The target was the bacterial probable endolytic peptidoglycan transglycosylase RlpA: MTHPRSPGRATAVVALAAALAPSAALPARADGGGAPRSCIASWYGAPEEQLDGWPTASGEPFDPEAMTAASRDLPFGTRVRVTNAGTGDSVLVRINDRGPRDVRRCIDLTRGAFGEIAALRAGLLRVNLTPSLVR

The starting binder was a nanobody, numbered sequentially along its chain: QVQLQESGGGLVQPGGSLRLSCAASGRTDSTYGMSWFRQAPGKEREFVAVAIWSNGRTFYADSVQGRFTVSRDDAKNTVYLQMNSLKPEDTAVYYCAIKSDEGASGPIDYWGQGTQVTVSA

In silico complex, binder last:
Amino acid sequence: MTHPRSPGRATAVVALAAALAPSAALPARADGGGAPRSCIASWYGAPEEQLDGWPTASGEPFDPEAMTAASRDLPFGTRVRVTNAGTGDSVLVRINDRGPRDVRRCIDLTRGAFGEIAALRAGLLRVNLTPSLVR
Amino acid sequence: QVQLQESGGGLVQPGGSLRLSCAASGRTDSTYGMSWFRQAPGKEREFVAVAIWSNGRTFYADSVQGRFTVSRDDAKNTVYLQMNSLKPEDTAVYYCAIKSDEGASGPIDYWGQGTQVTVSA
Repeated sequence: MTHPRSPGRATAVVALAAALAPSAALPARADGGGAPRSCIASWYGAPEEQLDGWPTASGEPFDPEAMTAASRDLPFGTRVRVTNAGTGDSVLVRINDRGPRDVRRCIDLTRGAFGEIAALRAGLLRVNLTPSLVR
Repeated sequence: QVQLQESGGGLVQPGGSLRLSCAASGRTDSTYGMSWFRQAPGKEREFVAVAIWSNGRTFYADSVQGRFTVSRDDAKNTVYLQMNSLKPEDTAVYYCAIKSDEGASGPIDYWGQGTQVTVSA
């Protein structure tokens, strides 16, 4: 599936929220932040989206090559290791933005961060998220 | 359900100034930011400036910082772009846009039709 998506994953598809109260159960707690969380990542910042310089939700200028990401609920500044479930390749990102809107995805990576662990044309990626306690 | 109408474009000499306006009509109650983008011939559309509705903060692309100022008139649901010290590379169609989602992730929800700005000697 090849898909350097432009805006918002233009195929922003049918989302059905019901499935996604996983967070409802628990942020809580996978106990001490160590447990990986499996979910779907996407990416943003394709050139045609024209987001360079647009402010992230934390107020930083968006840089599609920075190792940063959007999350609906993780605090800004949180560091998260994002591991490609198929290959084991990983990247460490800092949360500085909010999203993605589609609740079936848990994290929206910059182009640069996604490109470290998968081809951009994949568009979507099954990942494991592991909180990092090191700053 | 939201319509955006830009105006104020035109031909101007290098070093000159123009002021663009963008009037929004329809339901704007979920707006996160109103912004300006531009597209020069043969190039991708690029971000220029945004005013964040909830807190009034403004942000600019590096290429226009210090020369362009975005402002808004809440009573008229209108955003402005004051463009000073214009250069030939500012030649483009300028688009107003509204985004509902917070931050940079997520799509632009509404686009205007654009107004041409031409800076030429």

All the structures and effects described here come from computational prediction, and none was measured.

The first mutant, F59H, replaced a CDR2 phenylalanine that lay against the target's P55 and G59. Predicted affinity fell. The histidine kept P55 but lost G59, suggesting that a smaller, more polar ring covered this patch less well.

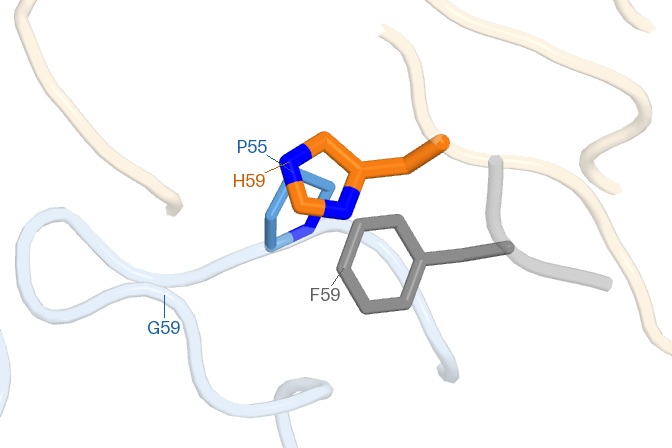
F59H beside the target's P55 and G59, with the old side chain gray, the new one orange and target residues blue. Dashes in these pictures mark polar contacts in a single prediction; only those that persist from model to model count as bonds in the text.

D29S changed a CDR1 aspartate that made no steady contact with the target. Predicted affinity was essentially unchanged, and the starting design remained the baseline. The serine made no contact either, so the charge here probably mattered little.

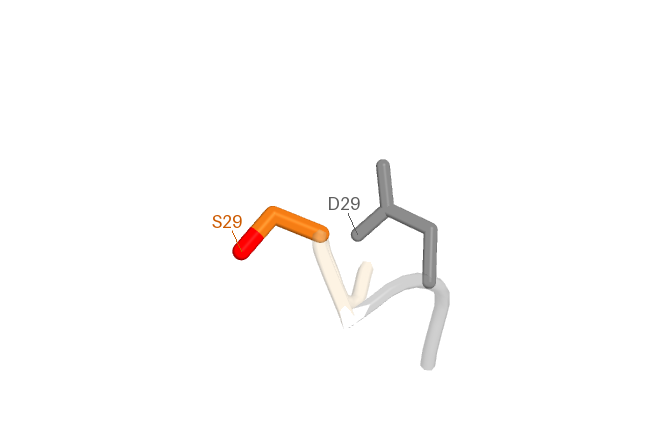
D29S, with the old binder laid onto the new pose and no target residue close enough to draw.

D101Q/A104L altered CDR3 twice. The binder's D101 had formed a salt bridge with the target's R101, while A104 touched the target's W54 and F62 and made a backbone hydrogen bond to its D97. The modelled interface deteriorated sharply. The glutamine merely rested against the arginine. The leucine reached further, adding the target's Y44, P55 and T56, but the neighbouring binder residues G103 and S105 lost backbone hydrogen bonds. The larger side chain may have displaced the loop, although this mutant could not separate the two substitutions.

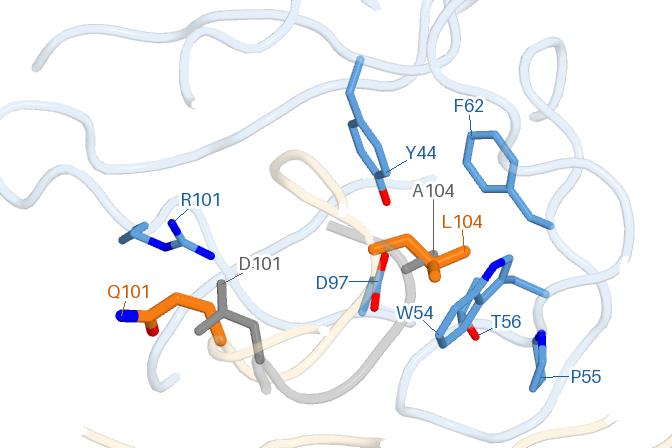
D101Q/A104L with the target's Y44, W54, P55, T56, F62, D97 and R101.

G103N put a side chain on a CDR3 glycine whose backbone was hydrogen-bonded to the target's W54. Predicted affinity decreased steeply. The asparagine only grazed the target's R98, the binder shifted, and its E102 and A104 lost packing contacts. The loop probably needed glycine's small size or unusual backbone freedom.

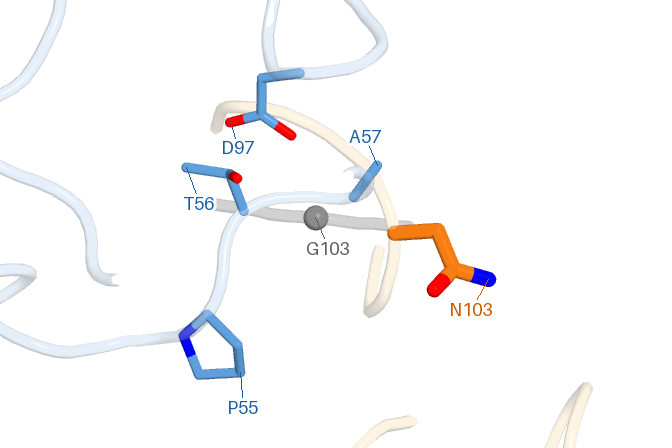
G103N near the target's P55, T56, A57 and D97.

In CDR1, S35D replaced a serine that sat against the target's W54. The result was a large fall in predicted affinity. The aspartate hydrogen-bonded to the tryptophan, but the binder's I108 lost its hold on that ring and its D109 lost a salt bridge to the target's R101. One hydrogen bond was probably poor compensation for burying a charge in largely nonpolar surroundings.

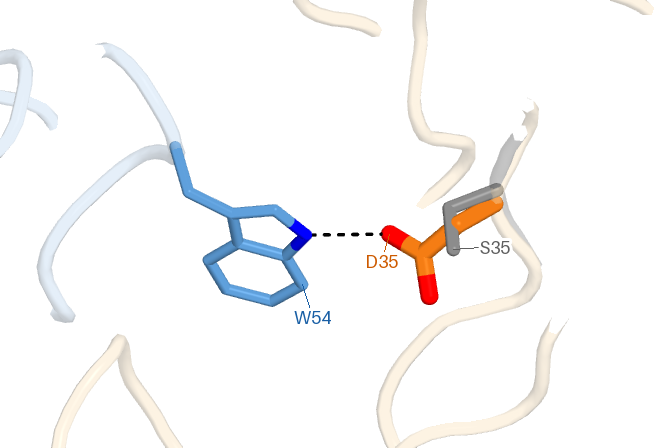
S35D beside the target's W54.

A104Y returned to the CDR3 alanine lying against the target's W54 and F62, this time on its own. The modelled interface deteriorated badly. No reliable binding pose emerged, so there were no new contacts to interpret. Together with the earlier leucine, this suggested that the site had little room for bulk.

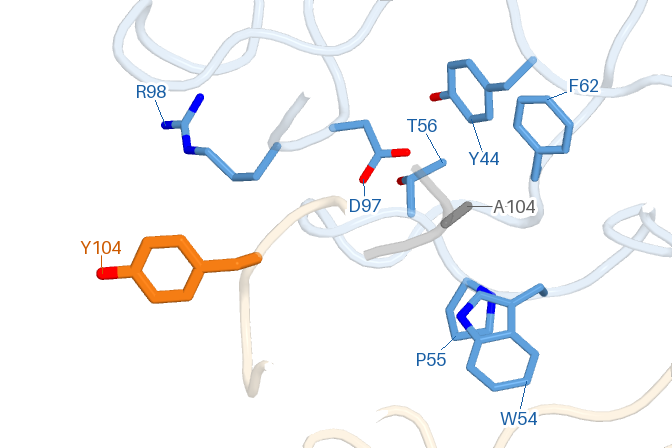
A104Y laid onto the earlier design's pose, among target residues including Y44, W54, F62 and D97.

I108N exchanged a CDR3 isoleucine, also in contact with the target's W54, for a polar residue of similar size. Predicted affinity fell a long way. The asparagine hardly reached the ring, and the binder's R45 and V50 lost contact with the target's Q50 and P55, respectively. Hydrophobic surface at this position seemed to help seat the binder.

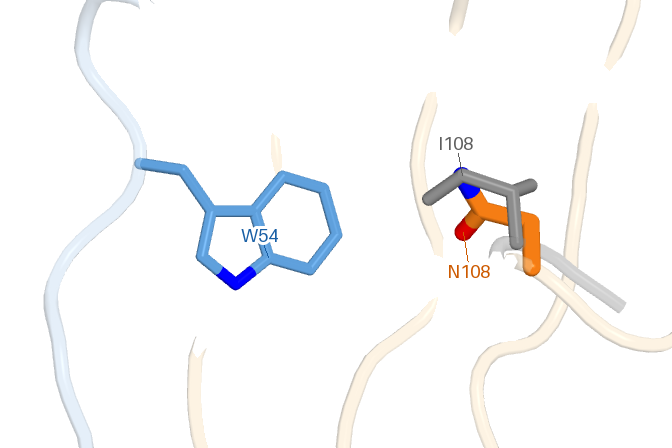
I108N beside the target's W54.

T31I changed a CDR1 threonine with no persistent target contact. Predicted affinity rose, and this mutant became the baseline. The isoleucine also stayed clear of the target, so the contacts did not explain the gain; an effect on the loop's shape was one possibility.

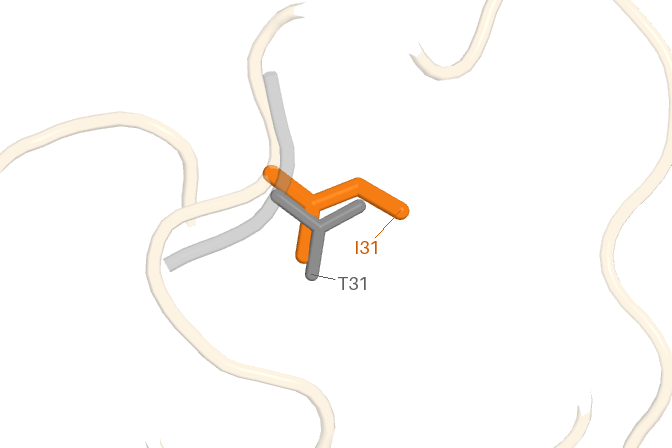
T31I, with no target residue close enough to draw.

G33A added a methyl group two residues along, at another position without steady target contact. Predicted affinity decreased. The alanine touched nothing on the target, yet the interface rearranged. The binder's A104 and P107 picked up contacts, while its framework residues F37 and R45 let go of the target's Q50. The glycine may have been helping to position the surrounding loops.

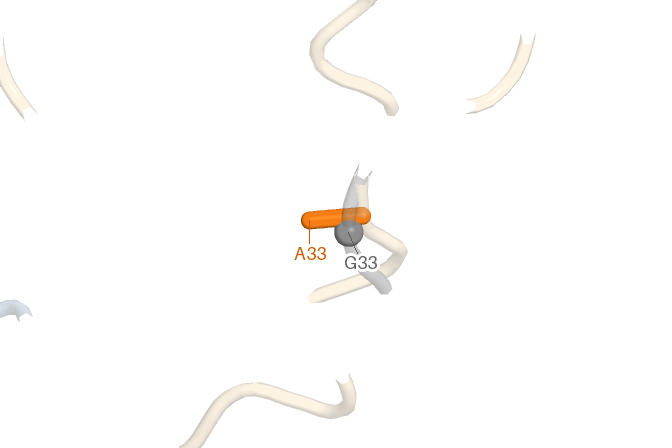
G33A, with no target residue near enough to be shown.

N55D/I108F combined a substitution at a CDR2 asparagine that made no lasting target contact with one at the isoleucine against the target's W54. The modelled interface improved, and both joined T31I in the baseline. The aspartate remained out of contact, whereas the phenylalanine spanned the target's L51 and W54. That tryptophan also gained packing from the binder's Y32 and a hydrogen bond from S35, while losing its bond to G103. Broader hydrophobic coverage was a plausible explanation, but neither substitution was tested alone.

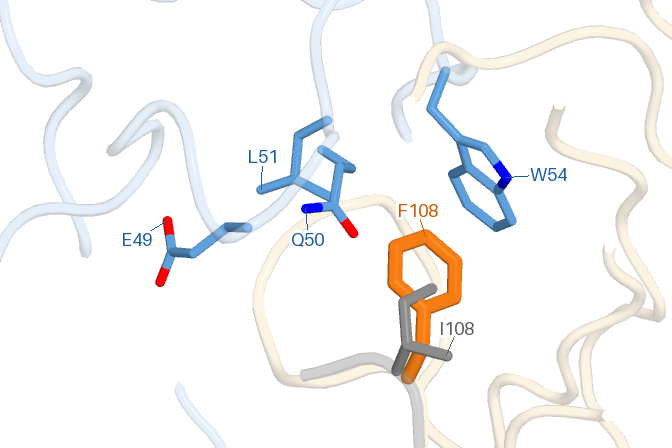
I108F with the target's E49, Q50, L51 and W54.

F108E/D109G replaced that phenylalanine, along with the adjacent aspartate that paired with the target's R101. Predicted affinity dropped heavily, and the complex could not be modelled with confidence. Putting a charge against the hydrophobic patch and removing the salt bridge could each have been costly, and their shares could not be told apart.

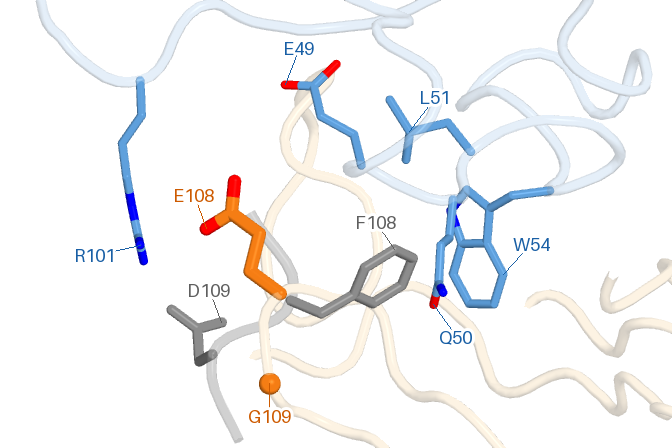
F108E/D109G with the target's E49, Q50, L51, W54 and R101.

F59L tried an aliphatic side chain in place of the CDR2 ring covering the target's P55 and G59. There was a large decrease in predicted affinity. Like histidine, leucine retained only P55. The binder also moved, losing the hydrogen bond from S35 and the packing from F37 on the target's W54. Hydrophobicity alone was apparently not enough, and phenylalanine's broad, flat face probably mattered.

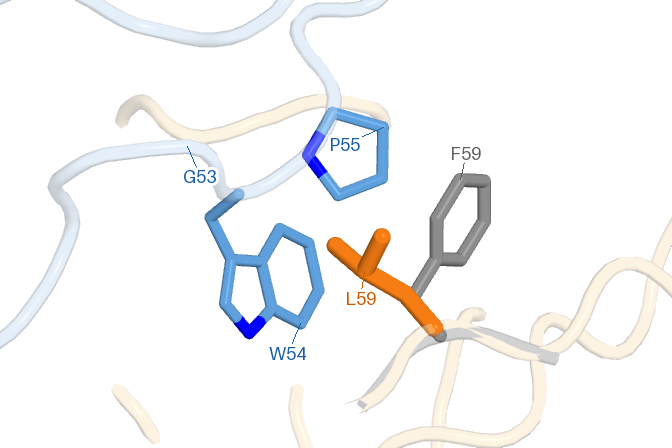
F59L, with the old binder laid onto the new pose, near the target's G53, W54 and P55.

S35D was then made on the current baseline, where the serine both touched and hydrogen-bonded to the target's W54. The modelled interface deteriorated severely, as it had before. The aspartate kept both interactions, but the pose shifted and the binder's F37 and V50 came away from the tryptophan. The likely problem was again a buried charge, now with no extra hydrogen bond to offset it.

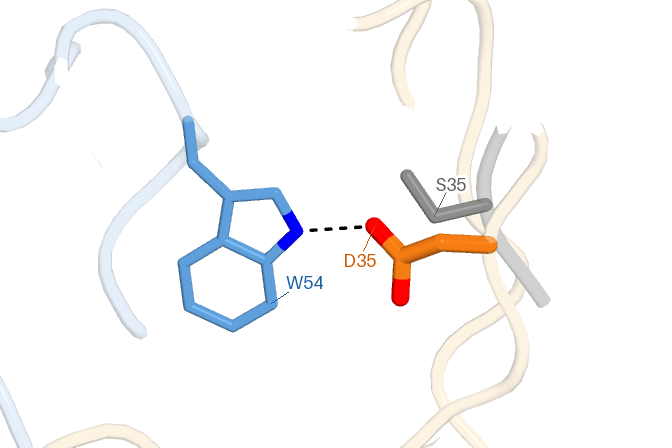
S35D on the updated baseline, next to the target's W54.

S105G removed a CDR3 side chain from a residue that touched the target's Y44, hydrogen-bonded to its D108 and made a backbone bond to its D97. Predicted affinity fell. The glycine only brushed Y44 and D97, and the binder's E102 lost contact with the target's A57. The serine hydroxyl had probably helped anchor the loop.

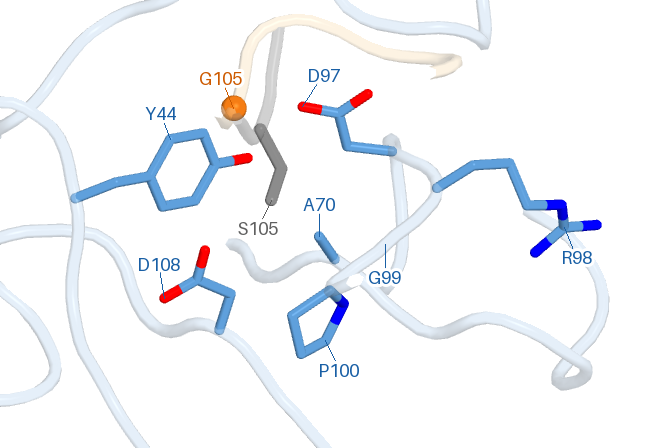
S105G among target residues including Y44, A70, D97 and D108.

D101Q, alone this time, neutralized the CDR3 aspartate that formed a salt bridge with the target's R101. Predicted affinity held about level, and the baseline was retained. The glutamine still lay against the arginine, which gained hydrogen bonds from the binder's S100, perhaps making up for the lost ion pair. This pointed to A104L as the main liability in the earlier double mutant, although the baseline had since changed.

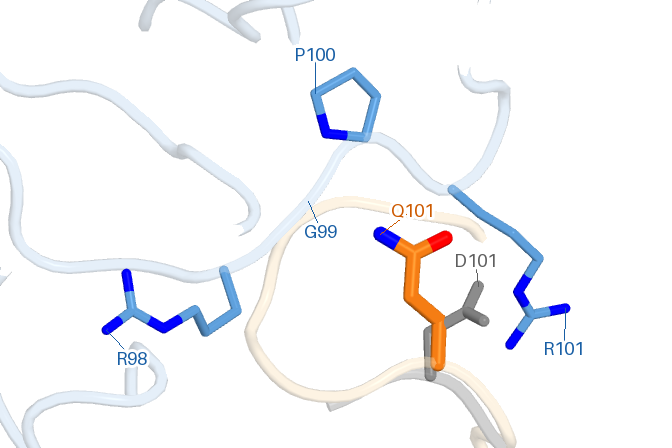
D101Q with the target's R98, G99, P100 and R101.

The best design carried T31I/N55D/I108F, with a confidently modelled interface and a predicted affinity far above that of the start: QVQLQESGGGLVQPGGSLRLSCAASGRTDSIYGMSWFRQAPGKEREFVAVAIWSDGRTFYADSVQGRFTVSRDDAKNTVYLQMNSLKPEDTAVYYCAIKSDEGASGPFDYWGQGTQVTVSA

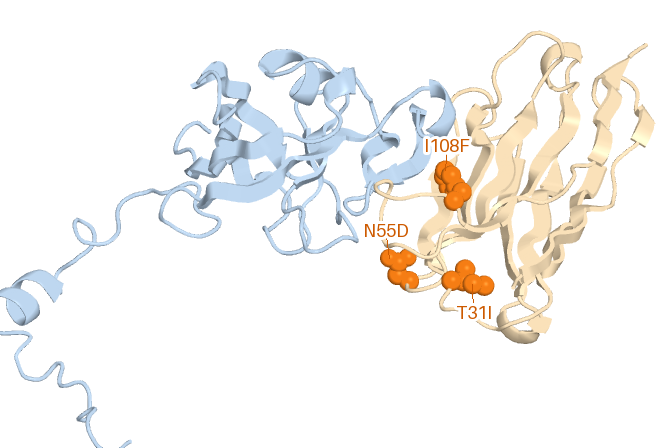
The final complex, with the target pale blue, the binder pale orange and the side chains that differ from the start as orange spheres.

Overall, the predictions favored a binder that enclosed the target's W54 with aromatic and aliphatic groups, supplied here by Y32, F37, F47, V50, K99 and F108, plus a small neutral hydrogen-bonding partner at S35. They favored a large hydrophobic side chain at binder position 108, reaching the target's L51, and phenylalanine at 59, over the target's P55 and G59. CDR3 fared best with a compact G103 and A104, followed by S105 bonding to the target's D97 and D108. The target's R101 paired with two binder aspartates, of which D101 was replaceable by glutamine, while D109 was never tested alone. Away from the contacts, isoleucine was preferred at binder position 31 and glycine at 33. The changes to avoid, by these predictions, were acidic residues beside the target's W54, polar replacements for the binder's hydrophobic contacts, and extra bulk at 103 or 104.